The target was a cupin domain-containing protein from Psychrobacillus, possibly a single domain of a longer chain, and the binder was a nanobody of 113 residues. The site lay mostly along the target's β-strands, where aromatic and aliphatic side chains mixed with acidic ones.

Target sequence: MEYELLSPSSGKQMSFFKMIVSPGDGTEDPLMFHGGEECGFMLVGSLRLEIEGEVYFIDEGDSIYFDSSLPHRFTNDGDTNAVAVWTMTHSF

Starting nanobody: DVQLQASGGGSVQAGGSLRLSCVASQNIDSFNYMGWYRQVPGSQRERVALIGKRVIFYAGSVEGRFTISRDNAKNSIYLQMNNLKPEDSAVYYCRAKGSGDYWGQGTQVTVSS

Modelled complex:
Amino acid sequence: MEYELLSPSSGKQMSFFKMIVSPGDGTEDPLMFHGGEECGFMLVGSLRLEIEGEVYFIDEGDSIYFDSSLPHRFTNDGDTNAVAVWTMTHSF
Amino acid sequence: DVQLQASGGGSVQAGGSLRLSCVASQNIDSFNYMGWYRQVPGSQRERVALIGKRVIFYAGSVEGRFTISRDNAKNSIYLQMNNLKPEDSAVYYCRAKGSGDYWGQGTQVTVSS
Repeated sequence: MEYELLSPSSGKQMSFFKMIVSPGDGTEDPLMFHGGEECGFMLVGSLRLEIEGEVYFIDEGDSIYFDSSLPHRFTNDGDTNAVAVWTMTHSF
Repeated sequence: DVQLQASGGGSVQAGGSLRLSCVASQNIDSFNYMGWYRQVPGSQRERVALIGKRVIFYAGSVEGRFTISRDNAKNSIYLQMNNLKPEDSAVYYCRAKGSGDYWGQGTQVTVSS
């Protein structure tokens, strides 16, 4: 999984980045959660996003917002790269 | 026995706006999420927008034009549809998903060019 930072590298409460997720890749951790909010937009491919036990498939052109304190993880269950732009806030 | 009553459909010209409403027969906090789907005859039902307590989803085809919201006190969700296009014409269905999976009867939206 690869990240390209699109926002300033320091002094900001938000990150904005492009991520590239290879087939079968994603967050391998137990369910993640942290303070803040996340918003994602799919450019290419699809992601399987699990948030608080519910599964959302985010296809090309779709957007999703969620509270990052909810347990979550994502994977690329497809056979091609998934590319998304993502933003998150850094604290609570 | 959950009932969902959708309303607010109608006919408008392209560029116009409509607001859909869906009222649930029980407290909507009991669902993981609610949302709107739409269907044109001969096609599969497609996701439009979903809303949970702290999750919001939009399909790419409506991004930036539609806004989903919820009002717990009224057991309701809404879909504000702005800058409507002819391709938005469909029957719009309300859905509530939790331990069960429930659908409303639908409301027709027709957008003329």

Residues are numbered sequentially along each chain, with no antibody numbering scheme. Nothing here was measured: every structure was predicted, and the effect of each replacement was judged from those predictions.

In the starting model, the nanobody's CDR2 ran alongside a target strand, with R54, I56 and Y58 making backbone hydrogen bonds to the target's D67, Y65 and S63, respectively. Binder residues Y33, L50 and V55 gathered around target Y56, while N32 and K97 met target E54, and framework R47 paired with target D59 and D62. This design served as the first lead, and each mutant was built on, and compared with, the current lead.

The first mutant carried R54I in CDR2, and the modelled interface deteriorated sharply. The arginine had formed a salt bridge with target D67 and rested against D67 and L70. With isoleucine there, the nanobody could not be placed reliably, so there were no new contacts to interpret. The starting design may have depended on that charge pair to hold its position.

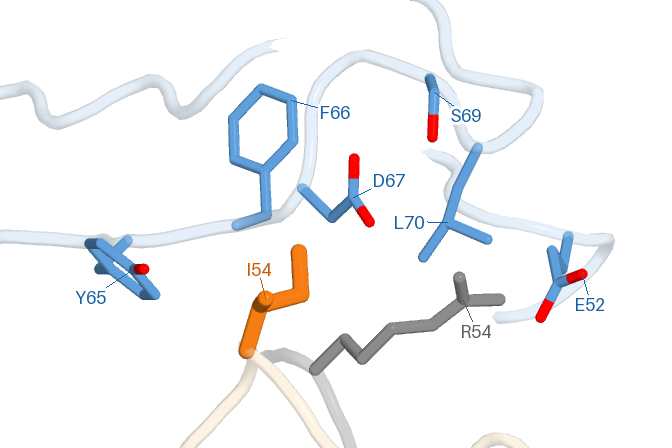
R54I near target D67 and L70, with the old side chain in gray, the new one in orange and target residues in blue. The close-ups each come from a single predicted structure, whose polar contacts are dashed; a bond that most other predictions lack is treated as absent in the text.

R54I/F57Y was also predicted to destabilize the complex severely. Besides removing the arginine, it added a hydroxyl to the binder ring that had lain against target D62. Again no dependable binding mode emerged. Since R54I had done as much alone, the result showed only that the tyrosine did not rescue it.

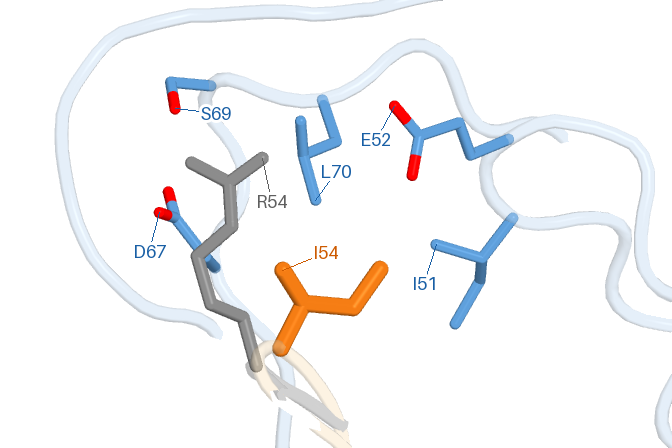
R54I in the R54I/F57Y mutant, with target I51, E52, D67 and L70.

Y33E/L50Y, spanning CDR1 and CDR2, was expected to hurt a great deal. Both original side chains had touched target Y56, and the mutant had no trustworthy pose. A glutamate could have been repelled by nearby target E54, or a tyrosine could have been too bulky for the leucine's place, but the two effects could not be separated.

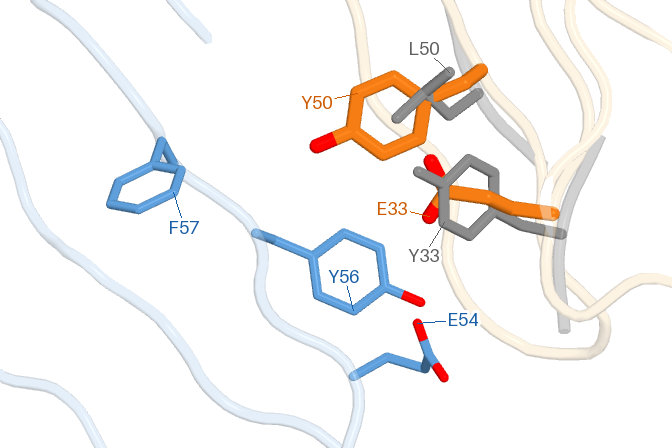
Y33E/L50Y beside target E54, Y56 and F57.

With I56D in CDR2, the modelled interface deteriorated badly. The isoleucine had lain against the ring of target Y65 while their backbones hydrogen-bonded, and the aspartate left the docking uncertain. Aspartate offers little nonpolar surface and is a poor strand former, either of which could have undermined this pairing.

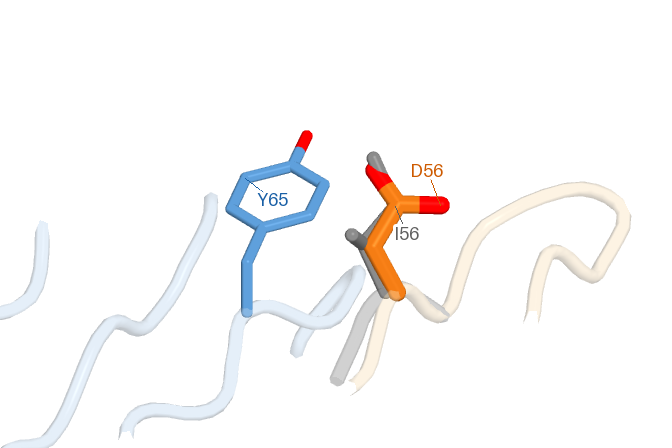
I56D next to target Y65.

One position along, F57I was predicted to stabilize the complex greatly. The phenylalanine had leaned on the acidic target D62, whereas the isoleucine settled against target Y56 and I64. The smaller, branched side chain apparently fitted a hydrophobic patch that the ring had not used.

Its neighbours adjusted as well. Binder Y33 picked up target E54, V55 traded target I51 for F66, and R47 gave up its salt bridge to target D59. The F57I mutant became the current lead.

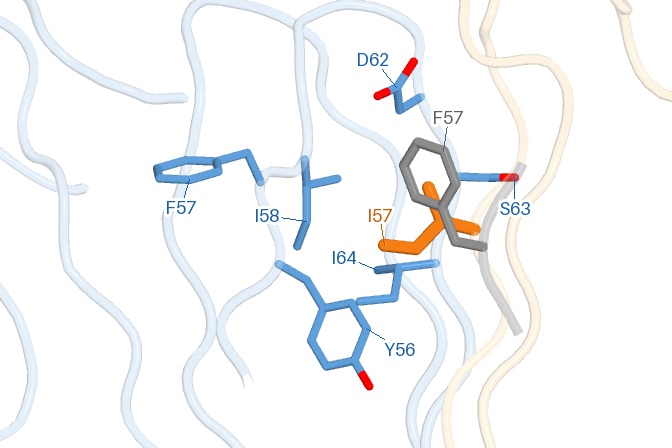
F57I among target Y56, D62 and I64.

V55T/I56V, both in CDR2, was expected to hurt. Binder V55 had touched target Y56, I64 and F66, but threonine kept only F66. Valine at 56 preserved both the backbone bond and the packing with target Y65, and binder I57 gained a contact with target I58. The lost packing pointed toward the threonine, which puts a hydroxyl in place of a methyl in nonpolar surroundings, although this mutant did not isolate it.

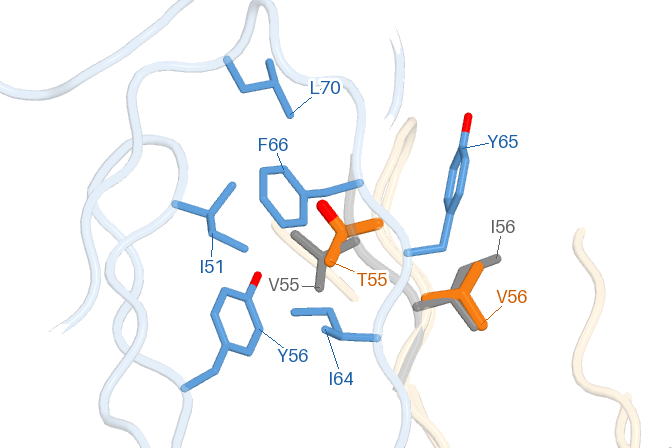
V55T/I56V with target Y56, I64, Y65 and F66.

N32D/I56V left the modelled interface essentially unchanged, and the current lead stayed. In CDR1, the asparagine's hydrogen bond to target E54 gave way to an aspartate close to that like charge, while V56 again maintained the contacts with target Y65. The contacts did not explain why the repulsion cost so little. Unless the two replacements offset each other, valine was acceptable at 56, which added to the suspicion on V55T.

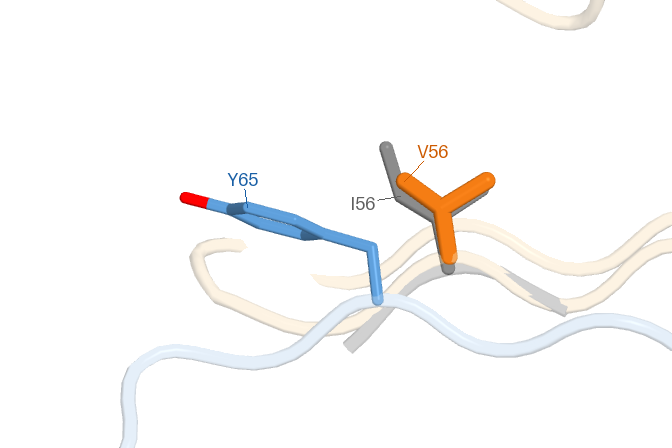
I56V in the N32D/I56V mutant, beside target Y65.

N32Y was predicted to be strongly destabilizing. The tyrosine still touched target E54 but did not hydrogen-bond to it, and farther away, binder G60 lost its backbone hydrogen bond to target D62. Because the aspartate mutant had given up the E54 bond without evident harm, bulk was the likelier problem. A large ring may have nudged the nanobody out of its best fit.

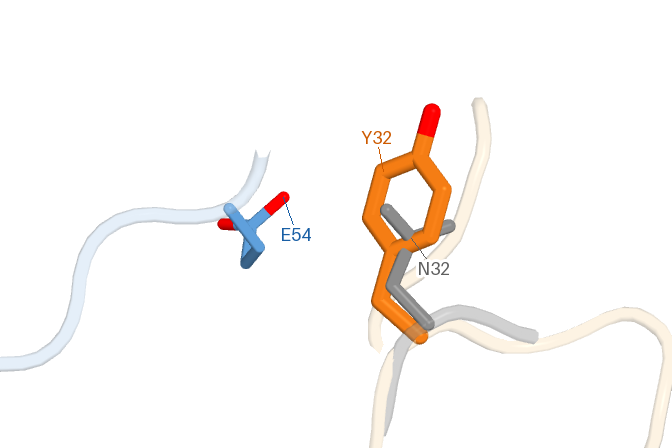
N32Y against target E54.

Next door, Y33M made the modelled interface deteriorate. The tyrosine had covered target E54 and Y56, while the methionine only grazed Y56. Binder R47 regained its salt bridge to target D59, but that did not make up the difference. A flexible chain seemed a poor substitute for a broad, flat ring.

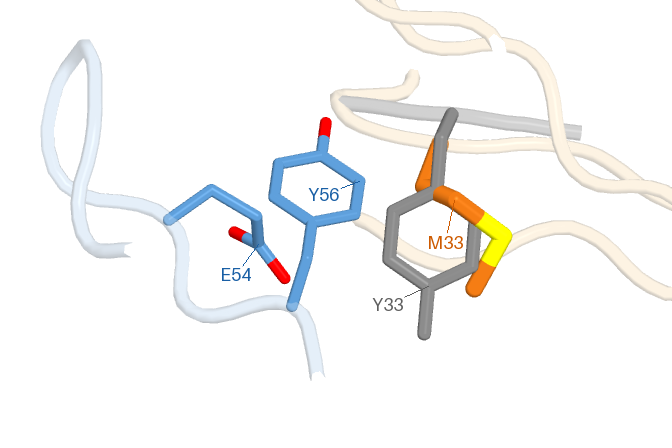
Y33M near target E54 and Y56.

Y33R/V55L was expected to hurt considerably. The arginine formed a salt bridge with target E54 and stayed against Y56, but binder N32 lost its hydrogen bond to E54. The leucine kept target Y56 and F66 while letting go of I64. Either replacement could have been responsible, and a new salt bridge was clearly no guarantee of a better model.

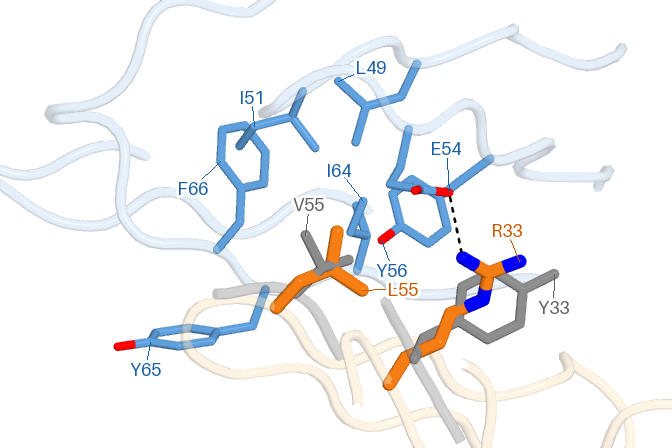
Y33R/V55L with target E54, Y56, I64 and F66.

The single replacement V55Q brought a large deterioration in the modelled interface. Glutamine hydrogen-bonded to target Y56 and still touched F66, and binder I57 reached target I58, but the valine's packing against Y56 and I64 was gone. Together with the threonine and leucine mutants, this suggested that the spot suited a side chain that was both compact and nonpolar.

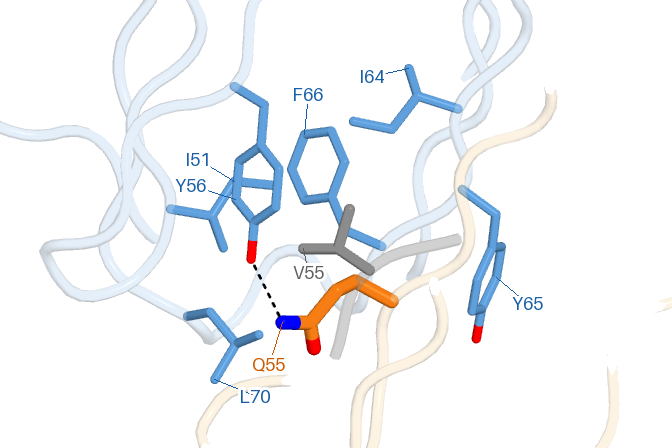
V55Q among target Y56, I64 and F66.

R54I/Y58Q, both in CDR2, was expected to help. In the current lead, R54 had touched target E52, D67 and L70 and formed its salt bridge with D67. Isoleucine gave up the charge pair but kept those contacts and the backbone bond to D67, and it added target I51. Glutamine at 58 made the same backbone bond to target S63 as the tyrosine had.

R54I had been very damaging in the starting design, but here it had both I57 and Q58 for company. Perhaps the better anchoring at 57 made the salt bridge dispensable, or perhaps the glutamine supplied the gain; no mutant separated these possibilities. Both replacements were carried forward in the new lead.

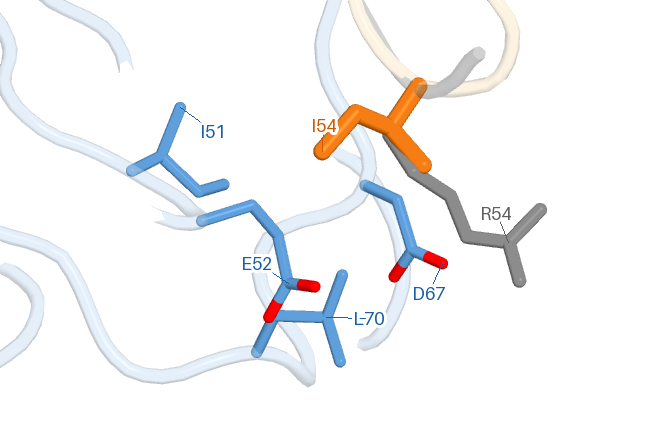
R54I in the R54I/Y58Q mutant, with target I51, E52, D67 and L70.

In CDR3, K97N was predicted to destabilize the complex. The lysine had formed a salt bridge with target E54, and the shorter, neutral asparagine made no lasting contact with the target. Binder Y33 also slipped off E54, while I57 gained a contact with target D62. The lysine's reach and charge both appeared useful here.

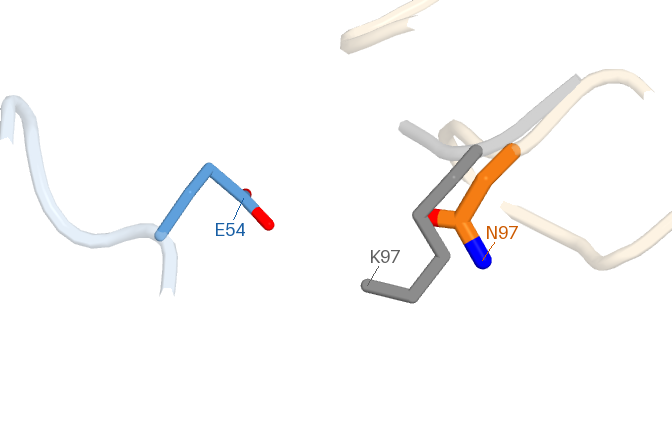
K97N near target E54.

The modelled interface also deteriorated with Y33A. Alanine did not keep hold of target E54 or Y56, and the salt bridge from binder K97 to E54 disappeared too. This mirrored the previous mutant: replacing either Y33 or K97 cost the other its contact with E54, suggesting that they held each other in place.

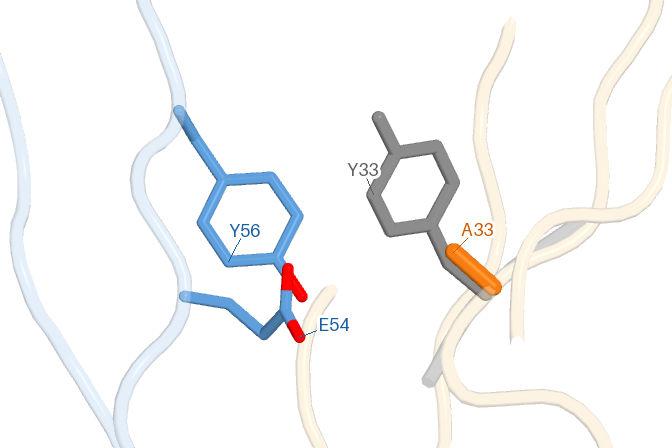
Y33A with target E54 and Y56.

Q58V was expected to hurt. The backbone bond to target S63 survived, and binder E63 even gained a hydrogen bond to that serine, so the contacts offered no explanation. The result did suggest that the side chain at 58 mattered, even though the position met the target through its backbone.

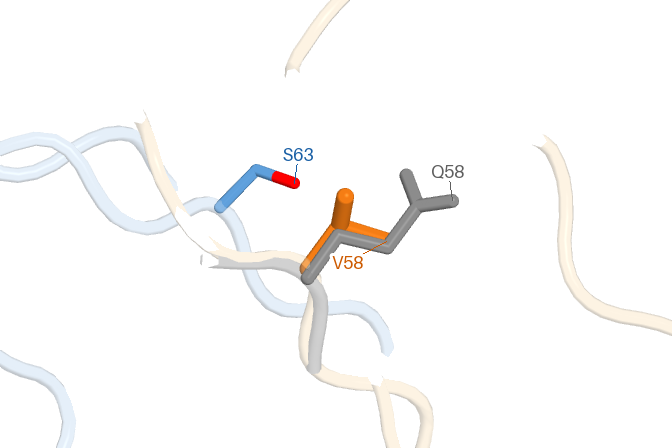
Q58V beside target S63.

I57E was predicted to destabilize the complex markedly. The isoleucine's packing against target Y56 and I64 vanished, and the glutamate residue instead made backbone hydrogen bonds with target S63 as the whole pose shifted. Binder V55 now paired with the backbone of target Y65, and binder I54 and I56 moved onto target Y56. I54 lost target E52 and its backbone bond to D67, and Y33 lost target E54. The strand seemed to have slipped out of register, plausibly to avoid burying a charge in the hydrophobic patch.

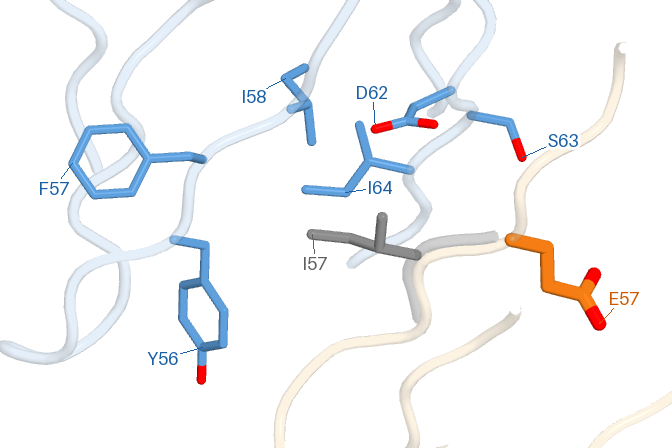
I57E among target Y56, S63 and I64.

With I56W, the modelled interface improved. The isoleucine had touched only target Y65, whereas the tryptophan spread across S63, I64 and Y65 and kept the backbone bond to Y65. Binder V55 lost its contact with target F66, but the broader coverage apparently outweighed that. This mutant became the current lead.

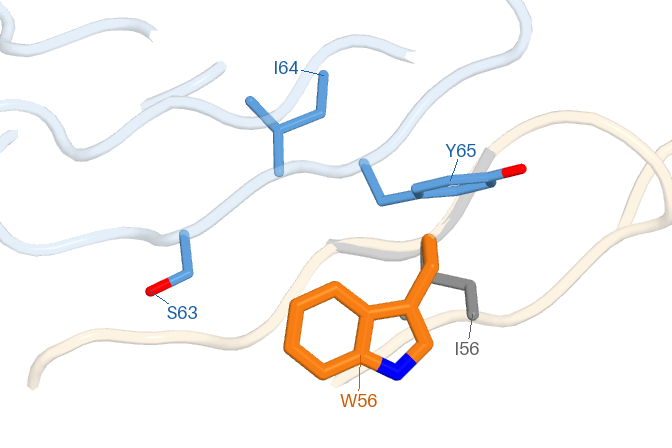
I56W alongside target S63, I64 and Y65.

The best design overall thus carried R54I/I56W/F57I/Y58Q, all in CDR2. Its modelled interface was far better than that of the starting design and was predicted with confidence.

Final nanobody: DVQLQASGGGSVQAGGSLRLSCVASQNIDSFNYMGWYRQVPGSQRERVALIGKIVWIQAGSVEGRFTISRDNAKNSIYLQMNNLKPEDSAVYYCRAKGSGDYWGQGTQVTVSS

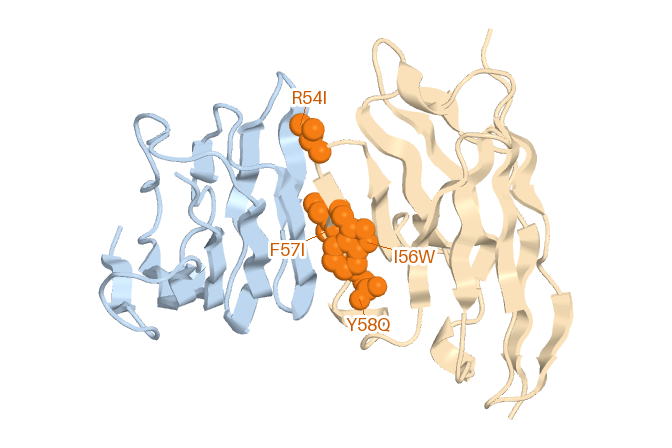
The whole final complex, with the target in pale blue, the binder in pale orange and side chains that differ from the start as orange spheres.

For this target, the predictions favored a CDR2 strand paired with the backbone of target S63, Y65 and D67 and dressed with well-fitted nonpolar side chains. That meant isoleucine at binder position 57 against target Y56 and I64, a compact valine at 55, and a hydrophobic residue at 56, best of all tryptophan, over target Y65. Isoleucine at 54 was favored only in the company of I57 and Q58, and glutamine was preferred to valine at 58.

Around target E54 and Y56, the models favored tyrosine at binder position 33, lysine at 97 and a small side chain at 32. L50 against target Y56, and R47 and G60 at target D62, remained part of the interface but were never tested alone. The predictions argued against acidic residues at binder positions 56 and 57, polar ones at 55, a bulky ring at 32, and trading snug packing for a new hydrogen bond or salt bridge.